# Fitting a minibinder to a patchwork of charge and hydrocarbon

How do you cover a greasy patch when charged side chains stand all around it? That was the problem posed by a site on the DUF982 domain-containing protein from Microvirga brassicacearum. Its helices displayed leucine, methionine and tyrosine among acidic and basic residues, which give up their water reluctantly.

The target sequence was: MTGQAFSGPVVVCTRAGRRIVSRVDEAAEILLYEVPGMAQGDHLVRTAMKACHDVLQGRGELENARTIFEAAMREVGLLAD

The starting minibinder, 68 residues long, was: SMKEIIEILKEGNKIASKADVPKELQSLFEKYKSKVAKEEVTEEEAKEAQKLKNTIIAKRLEKVLANN

Predicted structure:
């Protein structure tokens, strides 16, 4: 039940700079604490939160969470390059 | 590696708010936060700190998802 690693990193831009997100626990932290509050209601962000929660609970697929997380970051403008 | 785990825990500790930690876990959270900052964690303690982090994150996600 520890954090699990994605097949490849997702690079995001946070307030502290670029962050290489390699694990589902890291992705969940971004969704909770680095996405602006107004964007936390975004449906894709919420879907990414659900996908990450499922993985943390042992019932979700890592690559599904990665795919949705990357799409959410792209939608809210946090995906690097 | 152990260095990578410590760095991940340090980064998470910078973001997480104590207010987001359930009261029953706050003492344990502060213990591991201090140990991680000093790099005085064993491999087993780092695993337990990661497990605690995952528990806290899961609880916070549940709360956020329950609120529209």
């Amino acid at each position: 039940m520890t954090g699990q690693a994605f097949s490849g990193p997702v690079v995001v831009c946070t307030r502290a700079g670029r962050r290489i997100v390699s694990r589902v626990d890291e992705a969940a932290e971004i969704l909770l604490y680095e996405v602006p509050g107004m964007a936390q209601g975004d449906h894709l962000v919420r879907t990414a939160m659900k996908a990450c929660h499922d993985v943390l609970q042992g019932r979700g697929e890592l690559e599904n969470a990665r795919t949705i997380f990357e799409a959410a970051m792209r939608e809210v403008g946090l995906l690097a390059d | 590696s152990m260095k990578e785990i410590i760095e991940i825990l340090k980064e998470g500790n910078k973001i997480a708010s104590k207010a987001d930690v359930p009261k029953e876990l706050q003492s344990l959270f502060e213990k591991y936060k201090s140990k991680v900052a000093k790099e005085e964690v064993t491999e087993e303690e780092a695993k337990e700190a990661q497990k605690l982090k995952n528990t806290i994150i899961a609880k916070r996600l549940e709360k956020v998802l329950a609120n529209n």

Structures and outcomes alike were computed rather than measured, with each effect obtained by comparing how predicted interfaces scored. At every step, a script made one or more swaps in the baseline, the best design up to that point.

## Helix 3 and the contacts around Glu26

We began with I57P, in the binder's helix 3, and predicted affinity decreased sharply. Ile57 had rested against the target's Asp25, Glu29 and Leu56, whereas the proline variant could not be placed reliably. Proline lacks the backbone hydrogen that a helix needs, so it probably distorted the helix as well as removing a contact.

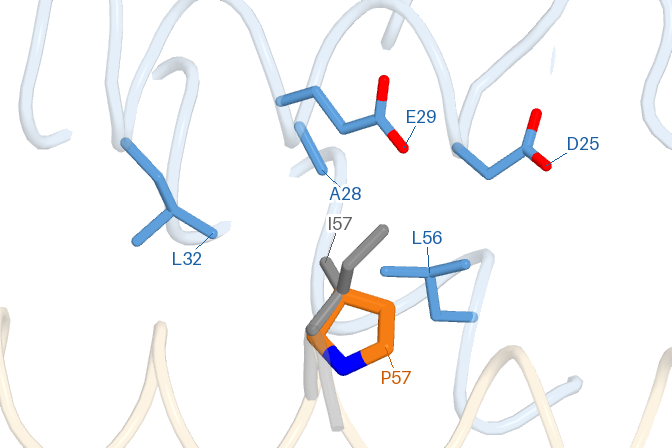
I57P beside target Asp25, Glu29 and Leu56, with the old side chain in gray, the new one in orange and target residues in blue. The close-ups each come from a single predicted structure, whose polar contacts are dashed; the text follows the consensus of the predictions, so the two can differ.

The next step paired I8R in helix 1 with A19V in the following loop. Computed binding went up, and both entered the baseline. Where Ile8 had simply touched the target's Glu26, Arg8 formed a salt bridge, albeit near the positive charge of target Arg23. Val19 reached target Tyr33, as did the binder's Arg60. Either swap could have supplied the gain.

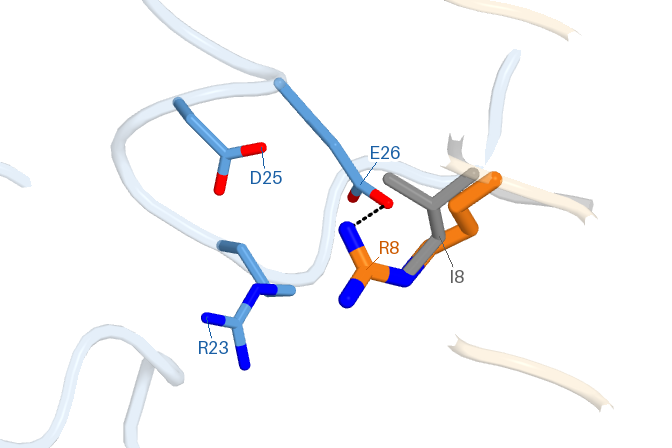
I8R near target Arg23, Asp25 and Glu26.

R8I then restored the isoleucine while keeping Val19, and the design underperformed badly in silico. The salt bridge to Glu26 disappeared, and Ile8 lay against target Arg23. In this background arginine was the favored residue, perhaps because a bulky hydrocarbon is poor company for charged neighbors.

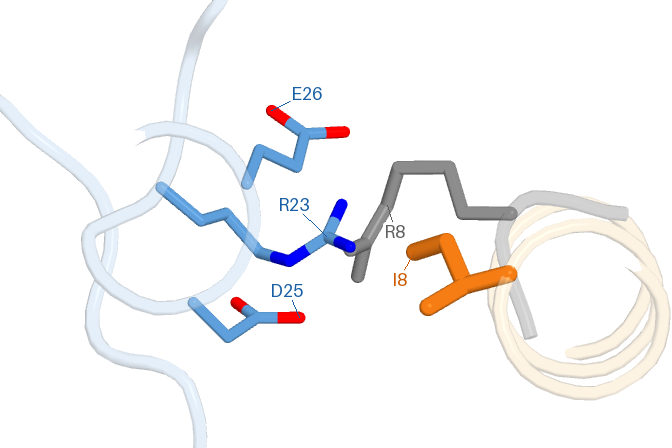
R8I with target Arg23, Asp25 and Glu26.

With R8A, predicted affinity increased, and alanine was carried forward. Ala8 only grazed the target's Glu26, so the salt bridge had been dispensable. One reading is that alanine avoided both arginine's repulsion from target Arg23 and isoleucine's bulk.

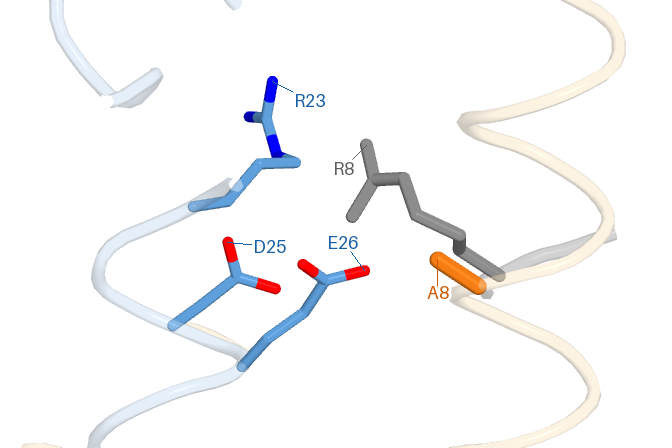
R8A facing target Arg23, Asp25 and Glu26.

## Around the target's Leu32 and Tyr33

V64E, near the end of helix 3, was far inferior by the score. Like valine, the glutamate touched target Met49 and kept a backbone hydrogen bond to Arg46, and it also reached Leu32. But touching is not always favorable: pressing a carboxylate against nonpolar side chains probably cost it hydration.

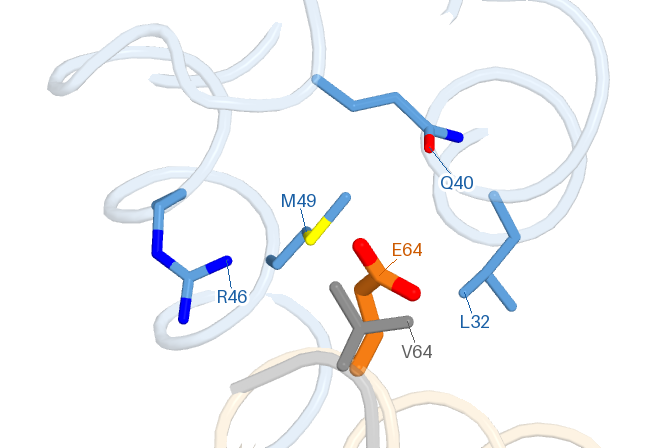
V64E among target Leu32, Gln40, Arg46 and Met49.

When G12L and R60Q came together, computed binding went down steeply. Gly12 had skimmed the target's Glu29, but Leu12 found no steady partner. Gln60 kept arginine's contact with target Leu32 and lost Tyr33. The leucine may have crowded the binder's own fold, although this step could not separate the swaps.

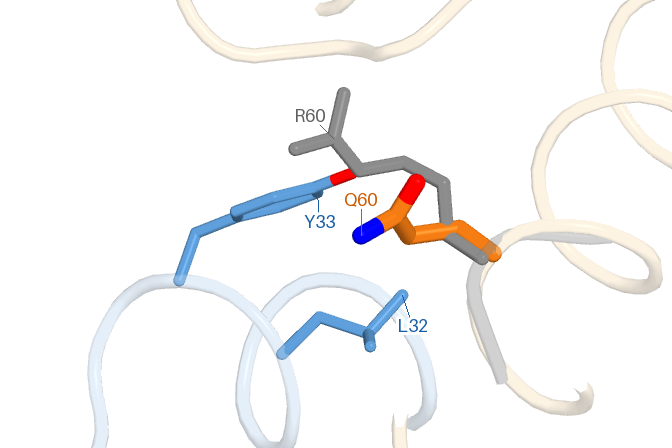
R60Q next to target Leu32 and Tyr33.

R60Q appeared again with K53F and N68Q. This combination outperformed the baseline in silico and replaced it. Lys53's salt bridges to target Asp25 and Glu29 vanished, and Phe53 made no lasting contact. Gln60 again held only Leu32, while Gln68 brushed target Arg46. Elsewhere, the binder's Ile15 and Val19 drew back from Tyr33, and its Glu11 approached the target's acidic Glu26 and Glu29. These contacts did not explain the gain, and no single swap could claim it.

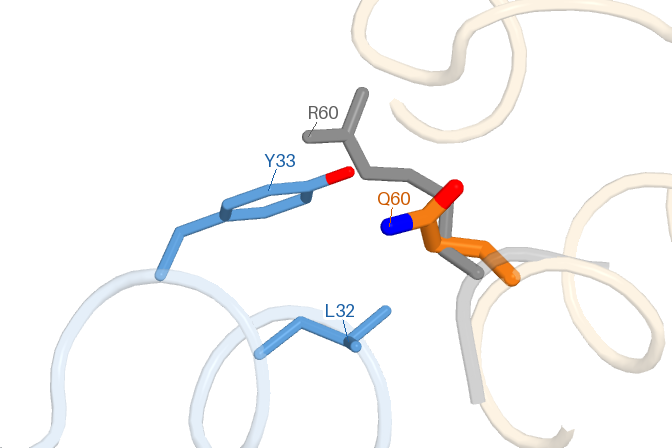
R60Q, one of this step's swaps, with target Leu32 and Tyr33.

## The surface around His53

E11D with A58S brought a large decrease in predicted affinity. The shorter Asp11 lost touch with target Glu26. Ala58 had leaned on target Gln57, whereas Ser58 hydrogen-bonded to His53 and Gln57 and met Leu56. The pose shifted, however, taking binder Ile15 off Asp25 and Glu26 and breaking binder Lys18's salt bridge to Glu29. The new hydrogen bonds apparently could not repay those losses.

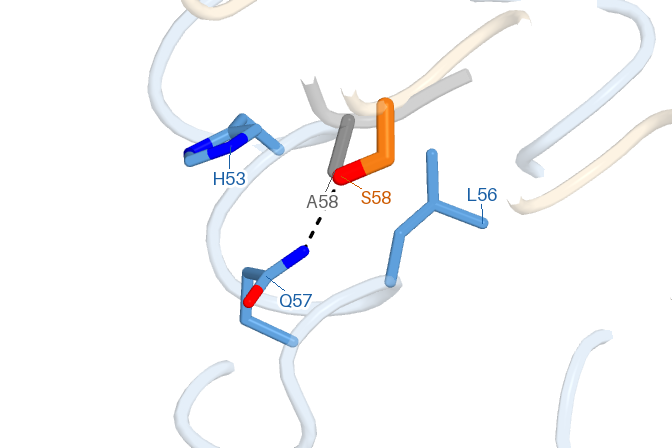
A58S alongside target His53, Leu56 and Gln57.

After E62Q, computed binding was essentially unchanged, and the baseline kept its glutamate. Glu62 had nestled against target His53 and hydrogen-bonded to it, while Gln62 scarcely reached it. That bond seemed to be worth little, as often happens where water can compete.

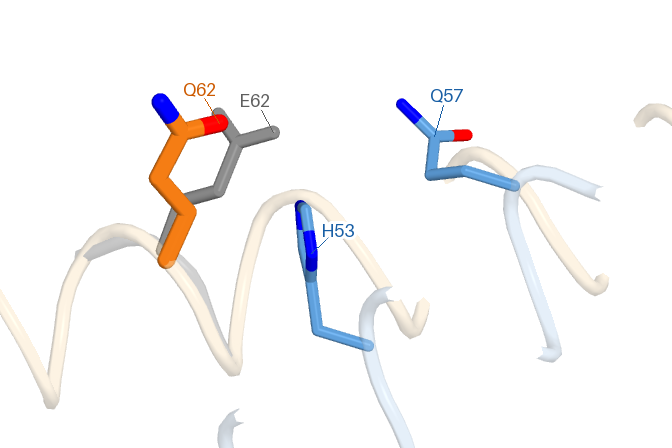
E62Q near target His53 and Gln57.

The step combining I5V and L61N underperformed by a wide margin in silico, and no dependable pose emerged. Ile5 had made no consistent contact, but Leu61 had sat among the target's Leu32, Met49, Cys52 and His53. A polar amide in that largely hydrophobic pocket was the likelier culprit, though I5V could have contributed.

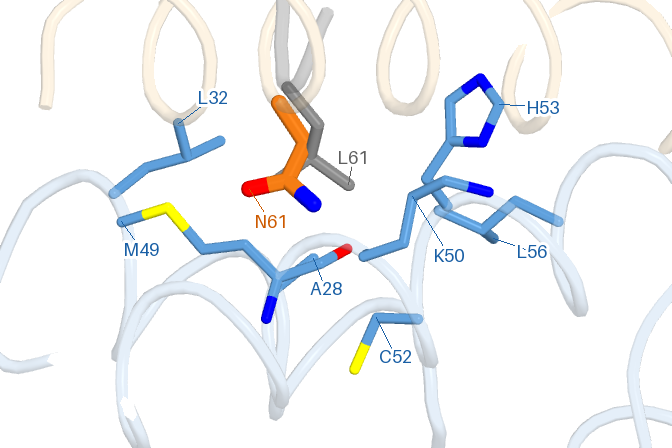
L61N, with the variant overlaid on the earlier pose, among target Leu32, Met49, Cys52 and His53.

## The target's N-terminus and the Met49 pocket

K47R left predicted affinity about level and was not kept. Arginine settled against the target's Met1, which lysine had hardly reached. The charge was conserved, and extra contact with a potentially mobile chain end presumably added little.

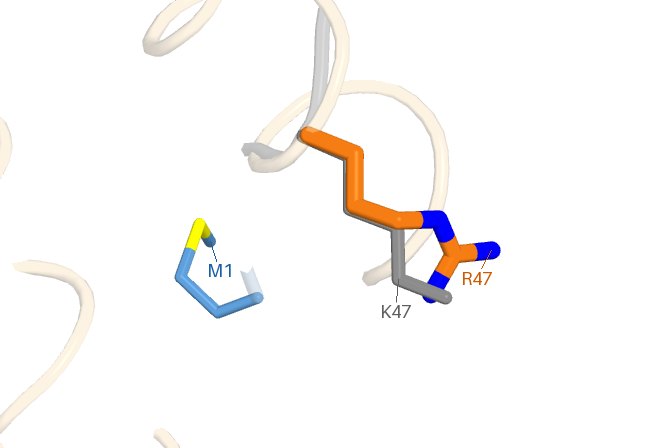
K47R beside target Met1.

Q60V together with L61V proved much inferior by the score. Val60 still touched target Leu32, and Val61 retained Leu32, Met49 and His53 but fell short of Cys52. Hydrophobic character alone was therefore not enough. Valine is shorter than leucine and, being branched next to the backbone, less comfortable in a helix, so either swap might have hurt.

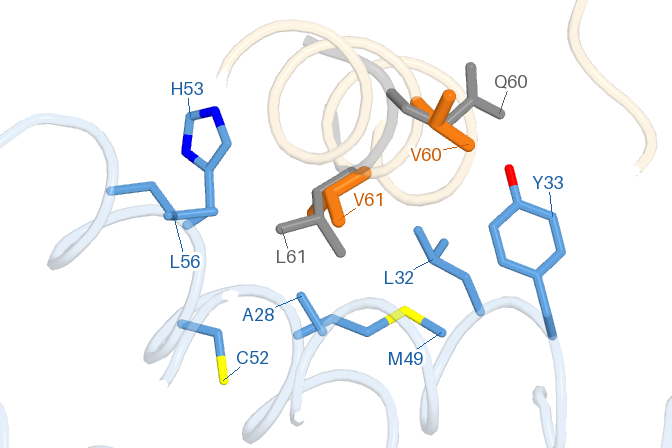
Q60V and L61V with target Leu32, Tyr33, Met49, Cys52 and His53.

## The contact faces of helices 1 and 3

A8G removed just a methyl group, and computed binding dropped a long way. In this baseline Ala8 had lightly touched target Arg23. With glycine, that contact went and the binder shifted, bringing its Lys18 and Val19 onto the target's Ala16 and Arg15. Since so little direct contact was at stake, glycine may have acted by loosening helix 1.

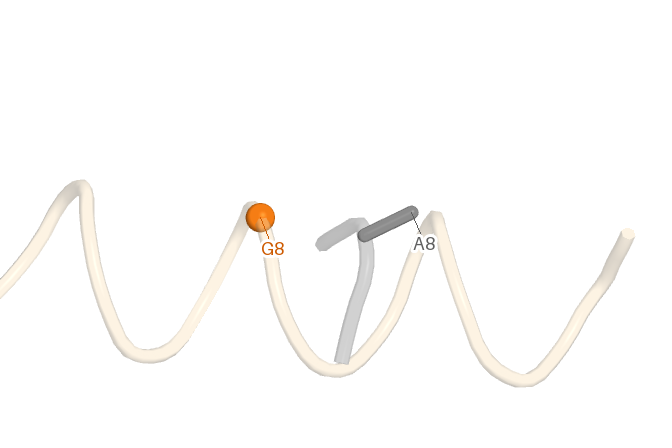
A8G, with the old binder overlaid on the new pose and no target residue near enough to draw.

With L61K, predicted affinity decreased greatly. Leucine's fit against target Leu32, Met49, Cys52 and His53 gave way to a complex with no trustworthy arrangement. This swap isolated position 61, and it suggested that the pocket could not accommodate lysine's charged tip.

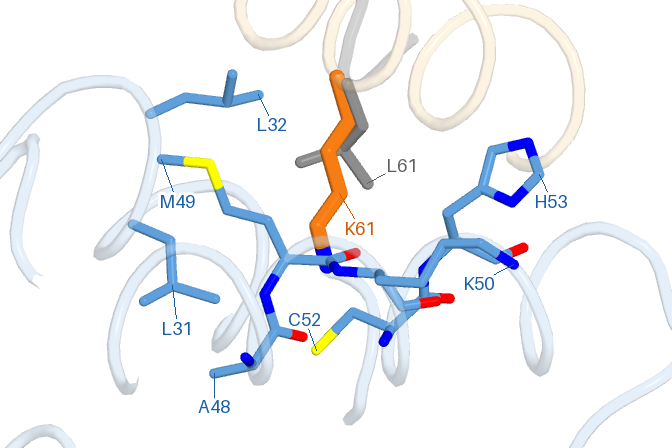
L61K, with the variant superimposed on the earlier pose, near target Leu32, Met49, Cys52 and His53.

Next came I5M and I15H, which strongly underperformed in silico. Position 5 still had no steady partner. Ile15 had stretched across the target's Asp25, Glu26 and Glu29, whereas His15, in a shifted pose, met Arg15. Acidic side chains have hydrocarbon stems too, and isoleucine may have fitted those better, though an effect of Met5 on the fold remained possible.

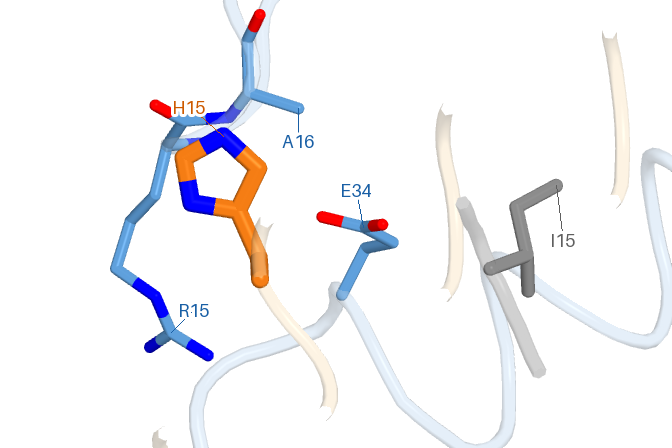
I15H, with the old binder laid over the new pose, beside target Arg15, Ala16 and Glu34.

The swaps N13H, V19A and Q50F sent computed binding far down. Position 13 stayed clear of the target, and Ala19 lost valine's faint contact with target Tyr33. Gln50 had hydrogen-bonded to the target's Gln4 and Arg23; Phe50 lay against Met1 and Arg23 but could make no such bonds. That loss was a plausible cause, though it was never tested alone.

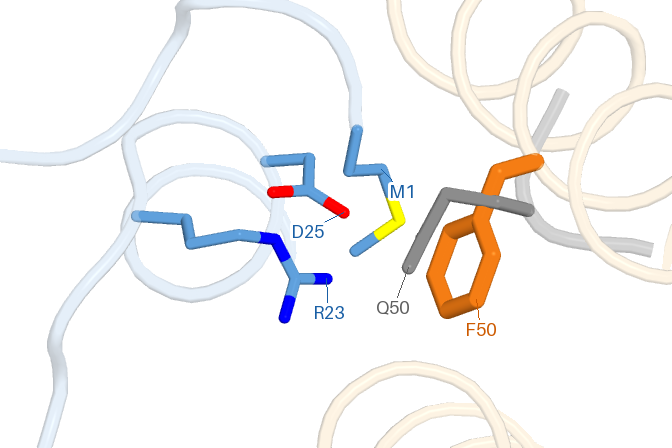
Q50F, with the old binder superimposed on the new pose, near target Met1, Arg23 and Asp25.

## The interface as a whole

The best design carried I8A, A19V, K53F, R60Q and N68Q. It was far superior to the start by the score, and its interface was predicted with confidence.

Its sequence was: SMKEIIEALKEGNKIASKVDVPKELQSLFEKYKSKVAKEEVTEEEAKEAQKLFNTIIAKQLEKVLANQ

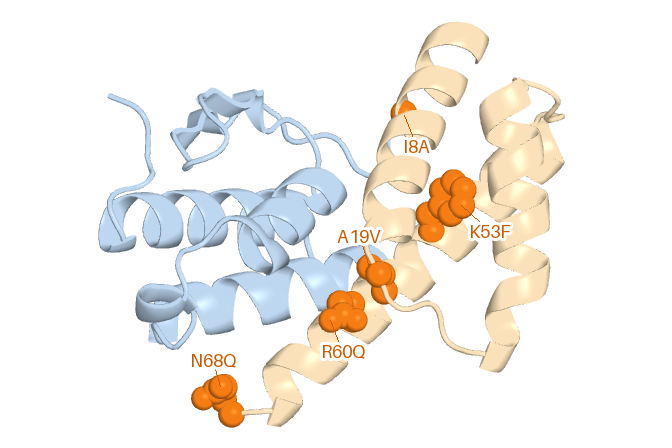
The final complex, with the target in pale blue, the binder in pale orange and side chains that differ from the start as orange spheres.

So what did this target want? The predictions favored an unbroken helix 3 with a nonpolar face: Leu61 in the pocket formed by the target's Leu32, Met49, Cys52 and His53, flanked by the binder's Ile57, Val64 and the untested Leu65. At binder position 8 they favored small, helix-friendly alanine. Less certainly, because the swaps came in groups, they favored a hydrophobic Ile15 across the acidic patch and a hydrogen-bonding Gln50 near target Gln4 and Arg23.

Salt bridges from binder positions 8 and 53, and the hydrogen bond from 62, appeared expendable. The predictions weighed most clearly against proline at 57, glycine or isoleucine at 8, and charged side chains at 61 or 64, where the target offered a mostly nonpolar surface.